# Shaping a minibinder for a DUF4326 domain

The target is a bacterial DUF4326 domain-containing protein, and the sequence here may be just one domain of it. The binding site consists mostly of loops, rich in arginine and lysine and interspersed with hydrophobic side chains. The binder is a helical protein of 93 residues. All structures and binding outcomes below are computational estimates, and none has been measured.

Target sequence: MMPKRIQMTRRKGGWRKDHPDAVVVARPSKWGNPYQGDGRGVDRAMLASLFGELMKRPEKSAFVEEVRRELRGKDLACWCPLDGPCHADVLLEIANRERE

Starting binder: SYVREIRRLLREIEEIIEKVESGKVSPDSPEVMSRVARIIMNIRNAMEAKGQSFEAVEEQLLEAAAMGNKLDFLYTLEELLEIVLELFEDAEQ

The binder meets the target mainly through helices 3 and 4. Each design is built on the current lead, the best binder so far, and compared with it. Changes always refer to binder residues.

## Design 1

Problem: Is the variant with Pro27Ala, Met67Glu and Asp72Asn a predicted upgrade or downgrade for binding?

Solution: An upgrade, and it becomes the current lead. On helix 3, Met67 only grazes the target's Arg10, whereas Glu67 forms a salt bridge with it. Position 72, on helix 4, rests against that arginine before and after, and loop position 27 stays off the interface. The binder's Glu79 loses a hydrogen bond to target Trp15. The new charge pair plausibly explains the gain, though it is not tested alone.

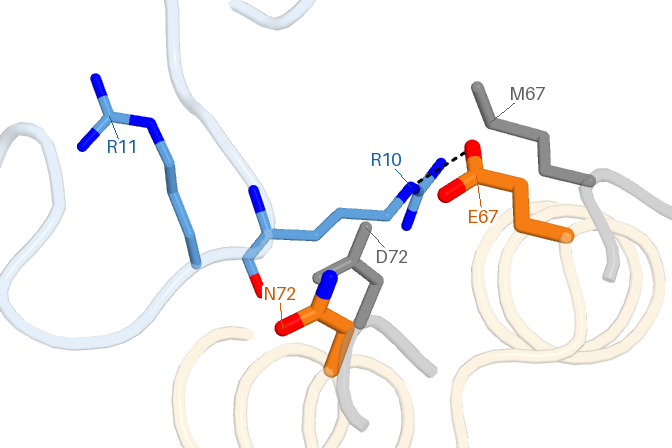
Asp72Asn and Met67Glu near target Arg10 and Arg11, with old side chains gray, new ones orange and target residues blue. Here and below, any dashes link polar atoms that lie close in one sampled model; the text follows the consensus of the predictions, so the two can differ.

## Design 2

Problem: Could Glu59Met, Glu67Trp and Tyr75Pro boost predicted affinity?

Solution: No, they likely reduce it greatly. The model finds no reliable placement for this binder. In the lead, Glu59 brushes target Arg27, Glu67 pairs with target Arg10, and Tyr75 lies along target Arg10, Arg11 and Lys12. Tryptophan cannot supply the charge, and proline both removes the aromatic ring and may distort helix 4.

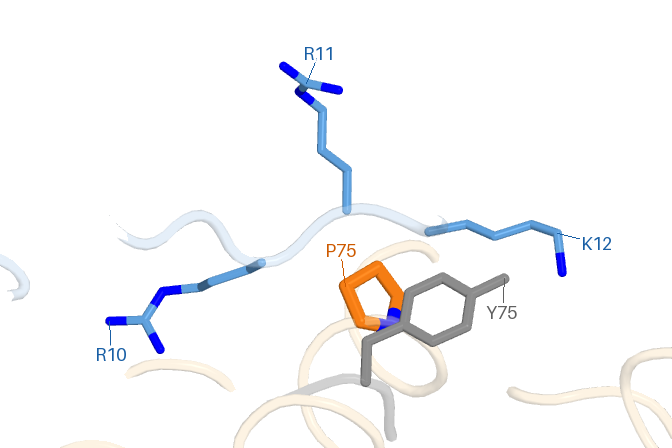
Tyr75Pro, overlaid on the earlier design's pose, with target Arg10, Arg11 and Lys12.

## Design 3

Problem: Is the variant with Glu67His and Thr76Ile predicted to bind more strongly than the current lead?

Solution: No, far more weakly. His67 gives up the salt bridge to target Arg10. On helix 4, Thr76 hydrogen-bonds to the same arginine, but isoleucine has no hydroxyl and leans on target Trp79 instead. The binder's Gln60 also loses its hydrogen bond to Arg10, and its Glu21 lets go of target Lys12. Added hydrophobic contact seems a poor trade for these polar links.

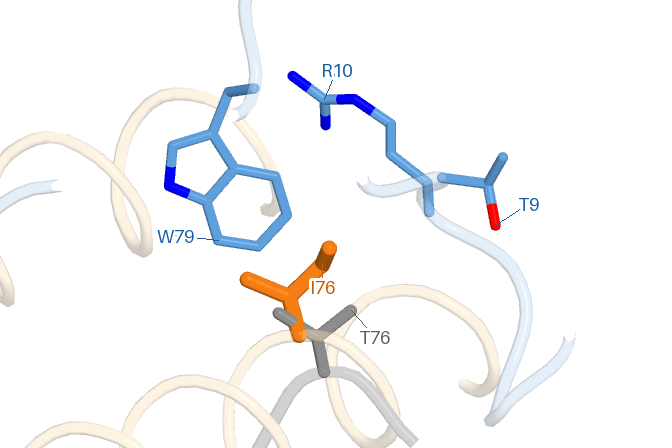
Thr76Ile with target Thr9, Arg10 and Trp79.

## Design 4

Problem: Would Ser26Asp, Gln60Glu, Ala64Thr and Asn69Asp make any difference to predicted binding?

Solution: Yes, it becomes much weaker. Glu60 turns a hydrogen bond with target Arg10 into a salt bridge, but the binder's Glu63 loses its own. The bulkier Thr64 makes less contact with Arg10 than alanine does, and binder Asn72 loses touch with it. Loop positions 26 and 69 do not engage the target. The arginine may need a precise fit more than extra negative charge.

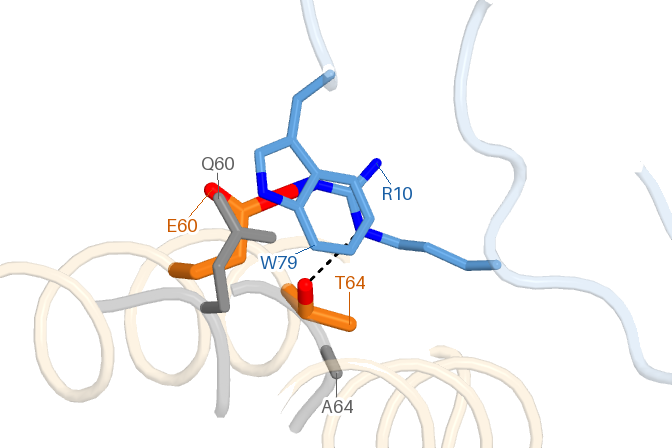
Gln60Glu and Ala64Thr with target Arg10 and Trp79.

## Design 5

Problem: Can the variant with Ala56Leu and Leu87Ile out-bind the current lead in the model?

Solution: No, it falls far short. On helix 3, Leu56 keeps alanine's contact with target Arg27 and adds target Pro28, while Ile87 on helix 4 settles more firmly against that proline. However, binder Glu55 loses its hydrogen bond to target Gln36, and binder Asp90 its salt bridge to target Lys30. The altered packing may pull these polar pairs apart.

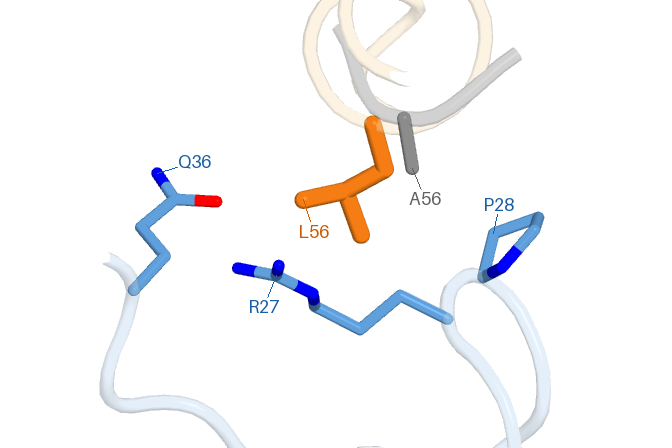
Ala56Leu with target Arg27, Pro28 and Gln36.

## Design 6

Problem: For predicted binding, are Met47Gln and Ala64Ser an upgrade or a downgrade?

Solution: A downgrade. Met47, on helix 2, sits against target Pro28, and Ala64 against target Arg10. Both polar replacements merely skim those partners, and a regained hydrogen bond from binder Glu79 to target Trp15 does not make up the difference. Nonpolar side chains probably suit these spots better.

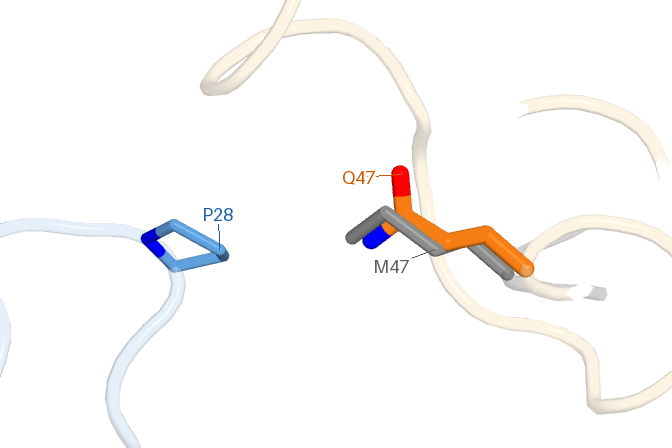
Met47Gln beside target Pro28.

## Design 7

Problem: Could Glu21Asp, Glu67Pro and Glu79Lys raise the binder's predicted affinity?

Solution: No, they likely lower it sharply, and no trustworthy complex emerges. In the lead, these glutamates form salt bridges with target Lys12, Arg10 and Arg16, respectively. Aspartate shortens the reach from helix 1, proline may disrupt helix 3, and lysine would bring positive charge toward an arginine. Any of these could contribute.

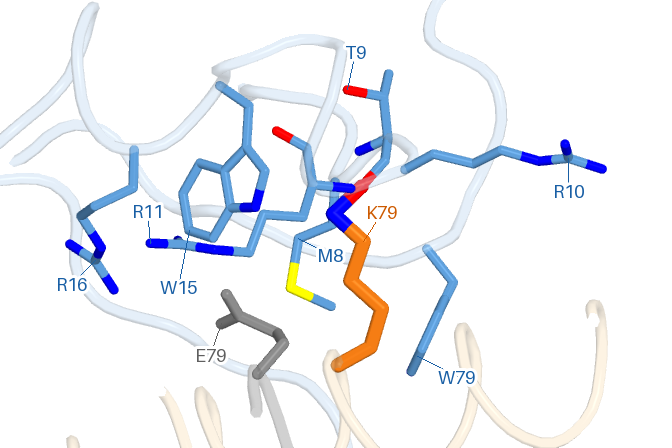
Glu79Lys with target Met8, Thr9, Arg10, Arg11, Trp15, Arg16 and Trp79.

## Design 8

Problem: Do Glu55Ser, Val57Ala and Thr76Tyr make a stronger predicted binder than the current lead?

Solution: No, a weaker one. Ser55 touches target Gln36 without the former hydrogen bond, and Ala57 no longer reaches target Pro28. Tyr76 contacts target Arg10 and Trp79 but lacks threonine's hydrogen bond. The binder shifts, gaining hydrogen bonds from its Gln52 and Ser53 to target Pro28 and Arg27, while its Gln60 leaves Arg10 and Trp79. The large ring may be displacing that glutamine.

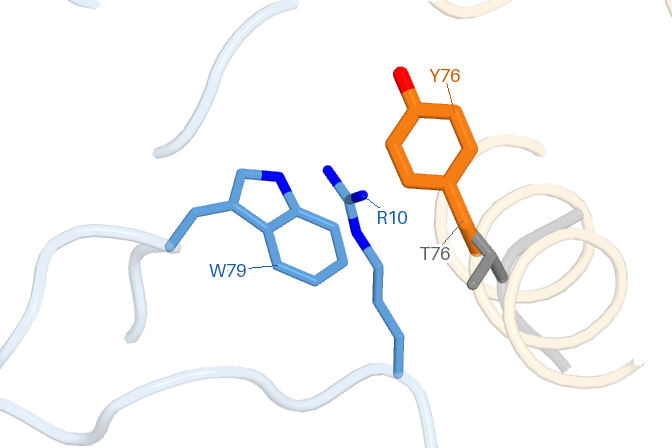
Thr76Tyr with target Arg10 and Trp79.

## Design 9

Problem: Would Tyr75Arg, Glu82Asp and Leu87Ala alter how the binder is expected to hold the target?

Solution: Yes, it would bind far more weakly. Arg75 spans target Arg10, Arg11 and Lys12 as tyrosine does, but a positive charge probably suits that basic stretch poorly. Further along helix 4, position 82 remains marginal to target Arg16, and Ala87 loses leucine's light contact with target Lys30. Binder Asp90 loses its bridge to that lysine, and binder Val57 leaves target Pro28.

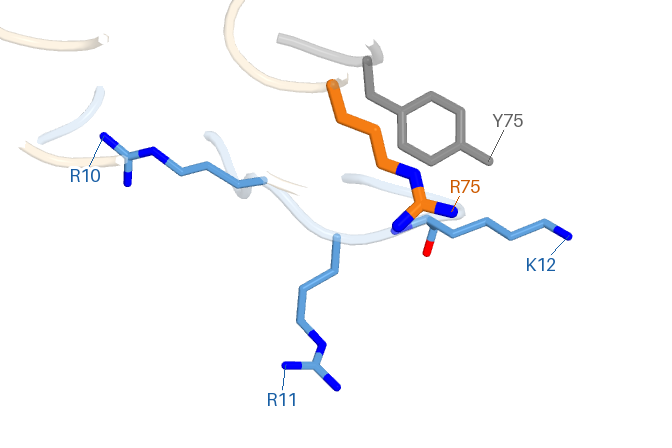
Tyr75Arg with target Arg10, Arg11 and Lys12.

## Design 10

Problem: Can Arg4Met, Glu55Asp, Asn72Asp and Glu79Ile let the binder beat the current lead's predicted affinity?

Solution: No, it ties, so the lead stays. Glu79 contacts target Met8, Trp15, Arg16 and Trp79, with a salt bridge to Arg16, while Ile79 keeps only the Trp79 contact. Asp55 loses the hydrogen bond to target Gln36, Asp72 stays against target Arg10, and position 4 is off the interface. The lost contacts are apparently dispensable or compensated.

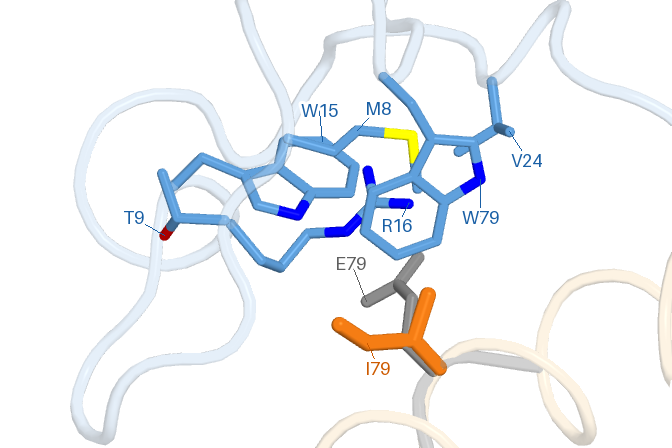
Glu79Ile with target Met8, Thr9, Trp15, Arg16, Val24 and Trp79.

## Design 11

Problem: Is the variant with Glu18Lys, Lys19Glu, Ile43Met and Asn72Asp an upgrade or a downgrade in predicted binding?

Solution: Neither; it is a sideways move and is not kept. Positions 18 and 19 on helix 1 and 43 on helix 2 have no lasting contact with the target. Asp72 lies against target Arg10 much as asparagine does, suggesting that either residue serves here.

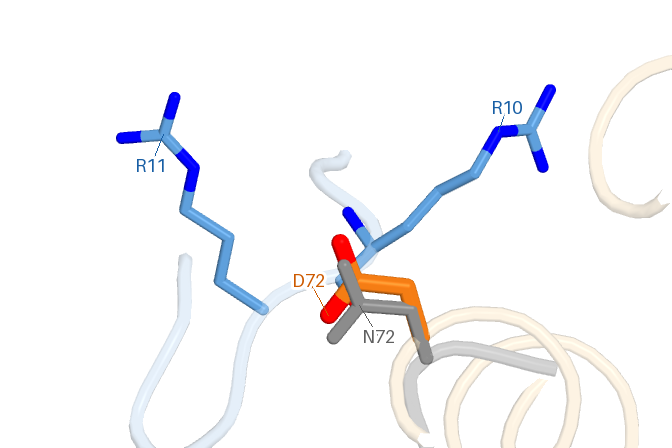
Asn72Asp with target Arg10 and Arg11.

## Design 12

Problem: Could Ala56Val, Val57Ile, Glu63Arg and Glu67Lys strengthen predicted binding?

Solution: No, they likely weaken it severely, leaving the binder's position uncertain. Both glutamates pair with target Arg10 in the lead, so reversing their charges probably turns attraction into repulsion. The larger residues at 56 and 57 might also crowd target Arg27 and Pro28.

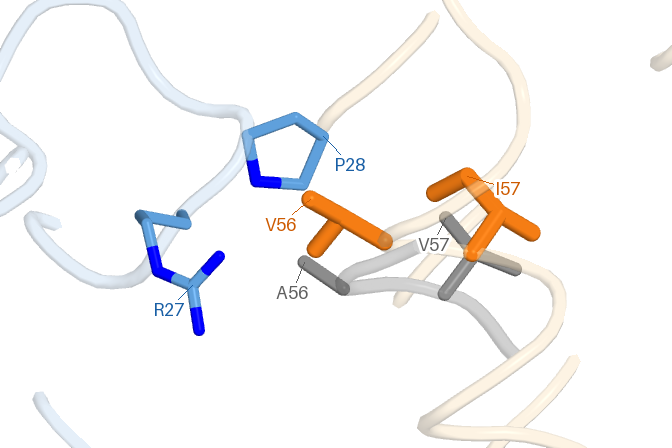
Ala56Val and Val57Ile with target Arg27 and Pro28.

## Design 13

Problem: Is the variant with Glu59Asp, Gln60Ala, Glu67Arg and Leu87Trp a stronger binder than the current lead, as modelled?

Solution: No, a much weaker one. Asp59 gains a salt bridge to target Arg27 and a hydrogen bond to target Gln36. But Ala60 abandons target Arg10 and Trp79, and Arg67 puts a like charge beside Arg10. Trp87 hardly meets target Pro28, and binder Asp90 loses its bridge to target Lys30. The damage around Arg10 likely outweighs the gains.

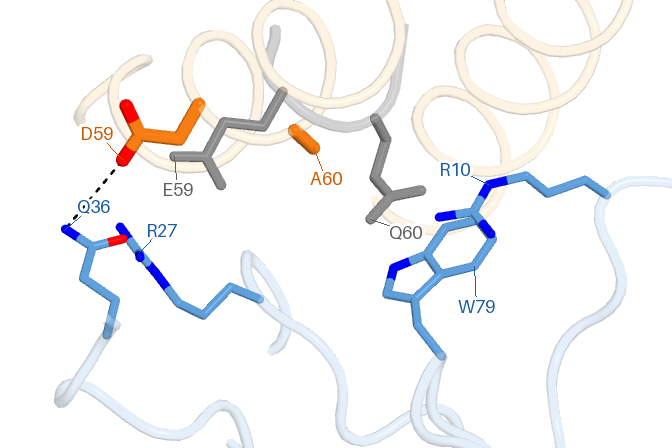
Glu59Asp and Gln60Ala with target Arg10, Arg27, Gln36 and Trp79.

## Design 14

Problem: Would Leu71Glu, Asn72Asp, Glu79Ile and Ile83Thr leave predicted binding any different?

Solution: Yes, far weaker, with no dependable docking arrangement. The changes at 72 and 79 are tolerated in design 10, so suspicion falls on the other two. Ile83 nestles against target Val24, Pro28 and Ser29, a patch that the smaller, polar threonine may fill poorly. Leu71 does not contact the target, but a charge there could unsettle the binder's fold.

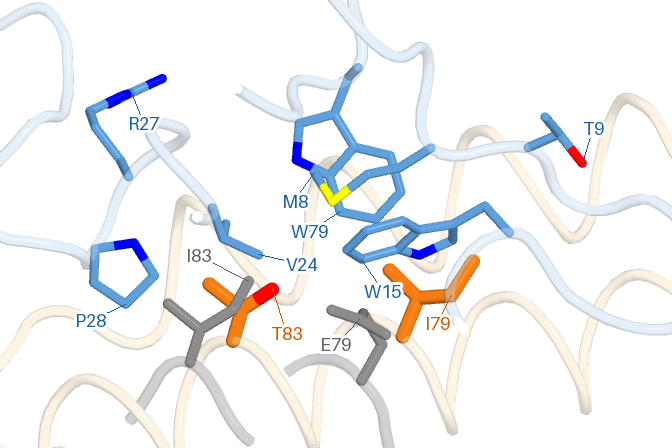
Glu79Ile and Ile83Thr with target Met8, Thr9, Trp15, Val24, Arg27, Pro28 and Trp79.

## Design 15

Problem: Can the variant with Ala56Arg, Glu79Ile and Leu87Val out-bind the current lead in the prediction?

Solution: No, it falls well short. Arg56 gains a hydrogen bond to target Gln36 but sets its positive charge next to target Arg27. Ile79 again retains only target Trp79, and Val87 rests on target Pro28. Bulk and repulsion at 56 are plausible causes, though the valine may share the blame.

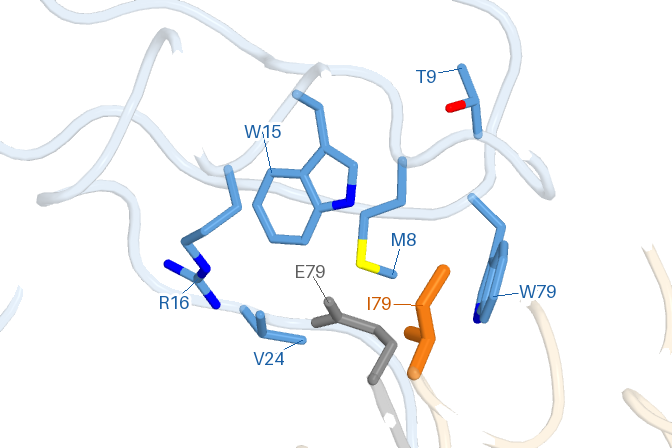
Glu79Ile with target Met8, Thr9, Trp15, Arg16, Val24 and Trp79.

## Design 16

Problem: Are Glu59Gly, Tyr75Trp, Glu82Gln and Leu87Phe a predicted upgrade or downgrade for binding?

Solution: A downgrade. Trp75 preserves the contacts with target Arg10, Arg11 and Lys12, and Gln82 takes over from binder Glu79 in resting against target Arg16. Gly59 loses a faint contact with target Arg27 and may loosen helix 3. Phe87 only brushes target Pro28, while binder Ile83 leaves target Ser29 and binder Asp90 loses its bridge to target Lys30.

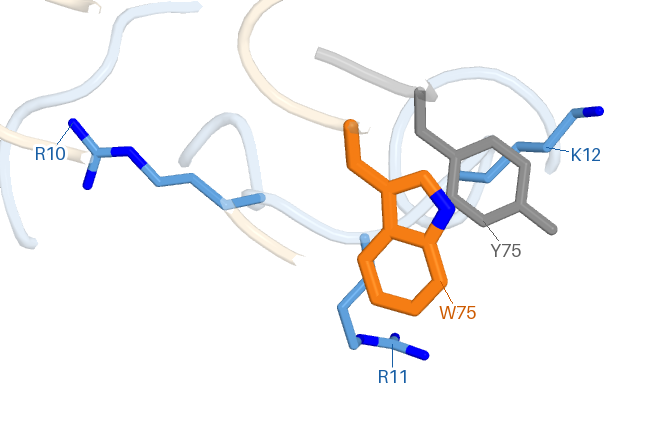
Tyr75Trp with target Arg10, Arg11 and Lys12.

## Design 17

Problem: Could Lys50Arg and Leu62Ser boost the binder's predicted affinity?

Solution: Yes, they likely do, and this design becomes the current lead. Neither position 50 on helix 2 nor position 62 on helix 3 holds onto the target, before or after. The contacts do not explain the gain, which might come from an indirect effect on the helices.

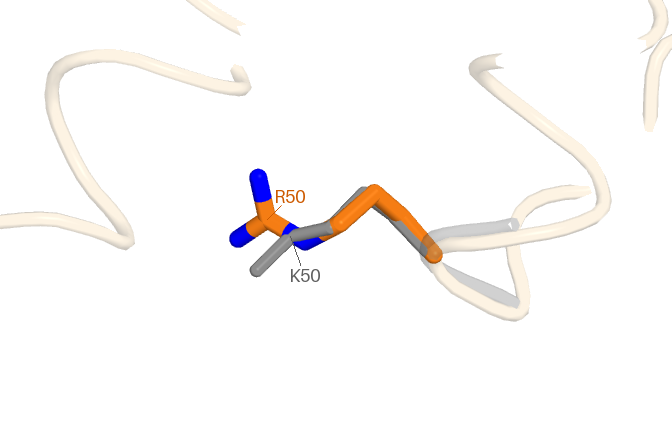
Lys50Arg, with no target residue close enough to be drawn.

## Design 18

Problem: Is the variant with Glu14Lys, Ile43Met, Glu55Asp and Glu79Ile predicted to be a stronger binder than the current lead?

Solution: Yes, stronger, and all these changes are kept. Positions 14 and 43 lie off the interface. Asp55 trades the hydrogen bond to target Gln36 for glancing contacts with it and target Arg27. Ile79 gives up target Met8, Trp15 and the Arg16 salt bridge, keeping target Trp79. A hydrophobic side chain may suit that ring, but the changes at 55 and 79 also appear in design 10, which only ties. The cause remains unresolved.

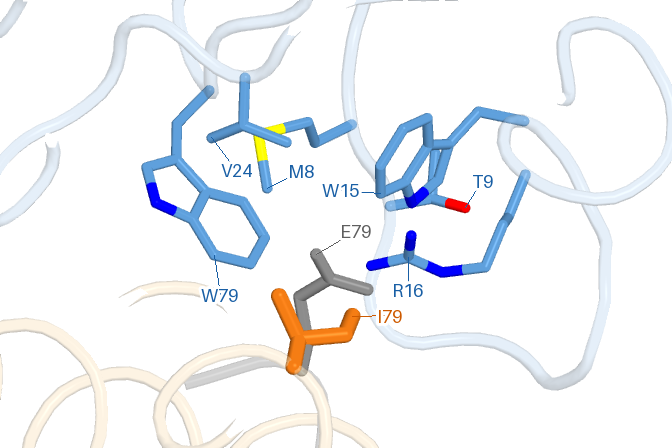
Glu79Ile with target Met8, Thr9, Trp15, Arg16, Val24 and Trp79.

## What the target wants

Design 18 is the best overall, combining the changes from designs 1, 17 and 18. Its modelled interface is confident, and it is predicted to bind far better than the starting binder.

Final binder: SYVREIRRLLREIKEIIEKVESGKVSADSPEVMSRVARIIMNMRNAMEARGQSFDAVEEQLSEAAAEGNKLNFLYTLEILLEIVLELFEDAEQ

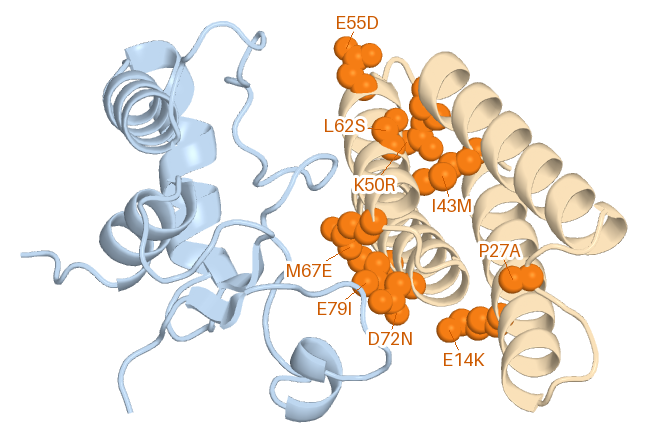
The final complex, with the target pale blue, the binder pale orange and side chains that differ from the start as orange spheres.

Because the changes come in groups, preferences at single positions are inferences. Above all, the predictions favor surrounding target Arg10 with the binder's Glu63 and Glu67 for salt bridges, Gln60 and Thr76 for hydrogen bonds, a small Ala64, and asparagine or aspartate at 72. Binder Tyr75 adds an uncharged ring along target Arg10, Arg11 and Lys12.

Around target Pro28, they favor the binder's hydrophobic Met47, Val57 and Ile83, with a small Ala56 against target Arg27. Binder position 79 can be glutamate or isoleucine beside target Trp79. At the edges, the binder's Glu21, Glu82 and Asp90 pair with target Lys12, Arg16 and Lys30. Leucine is favored at binder position 87, since most designs that replace it lose the Lys30 bridge.

The predictions disfavor positive charges facing the target's arginines, prolines within the contacting helices, larger residues at binder positions 56 and 76, and polar replacements around target Pro28. They also warn against gaining a new contact at the expense of the network around target Arg10.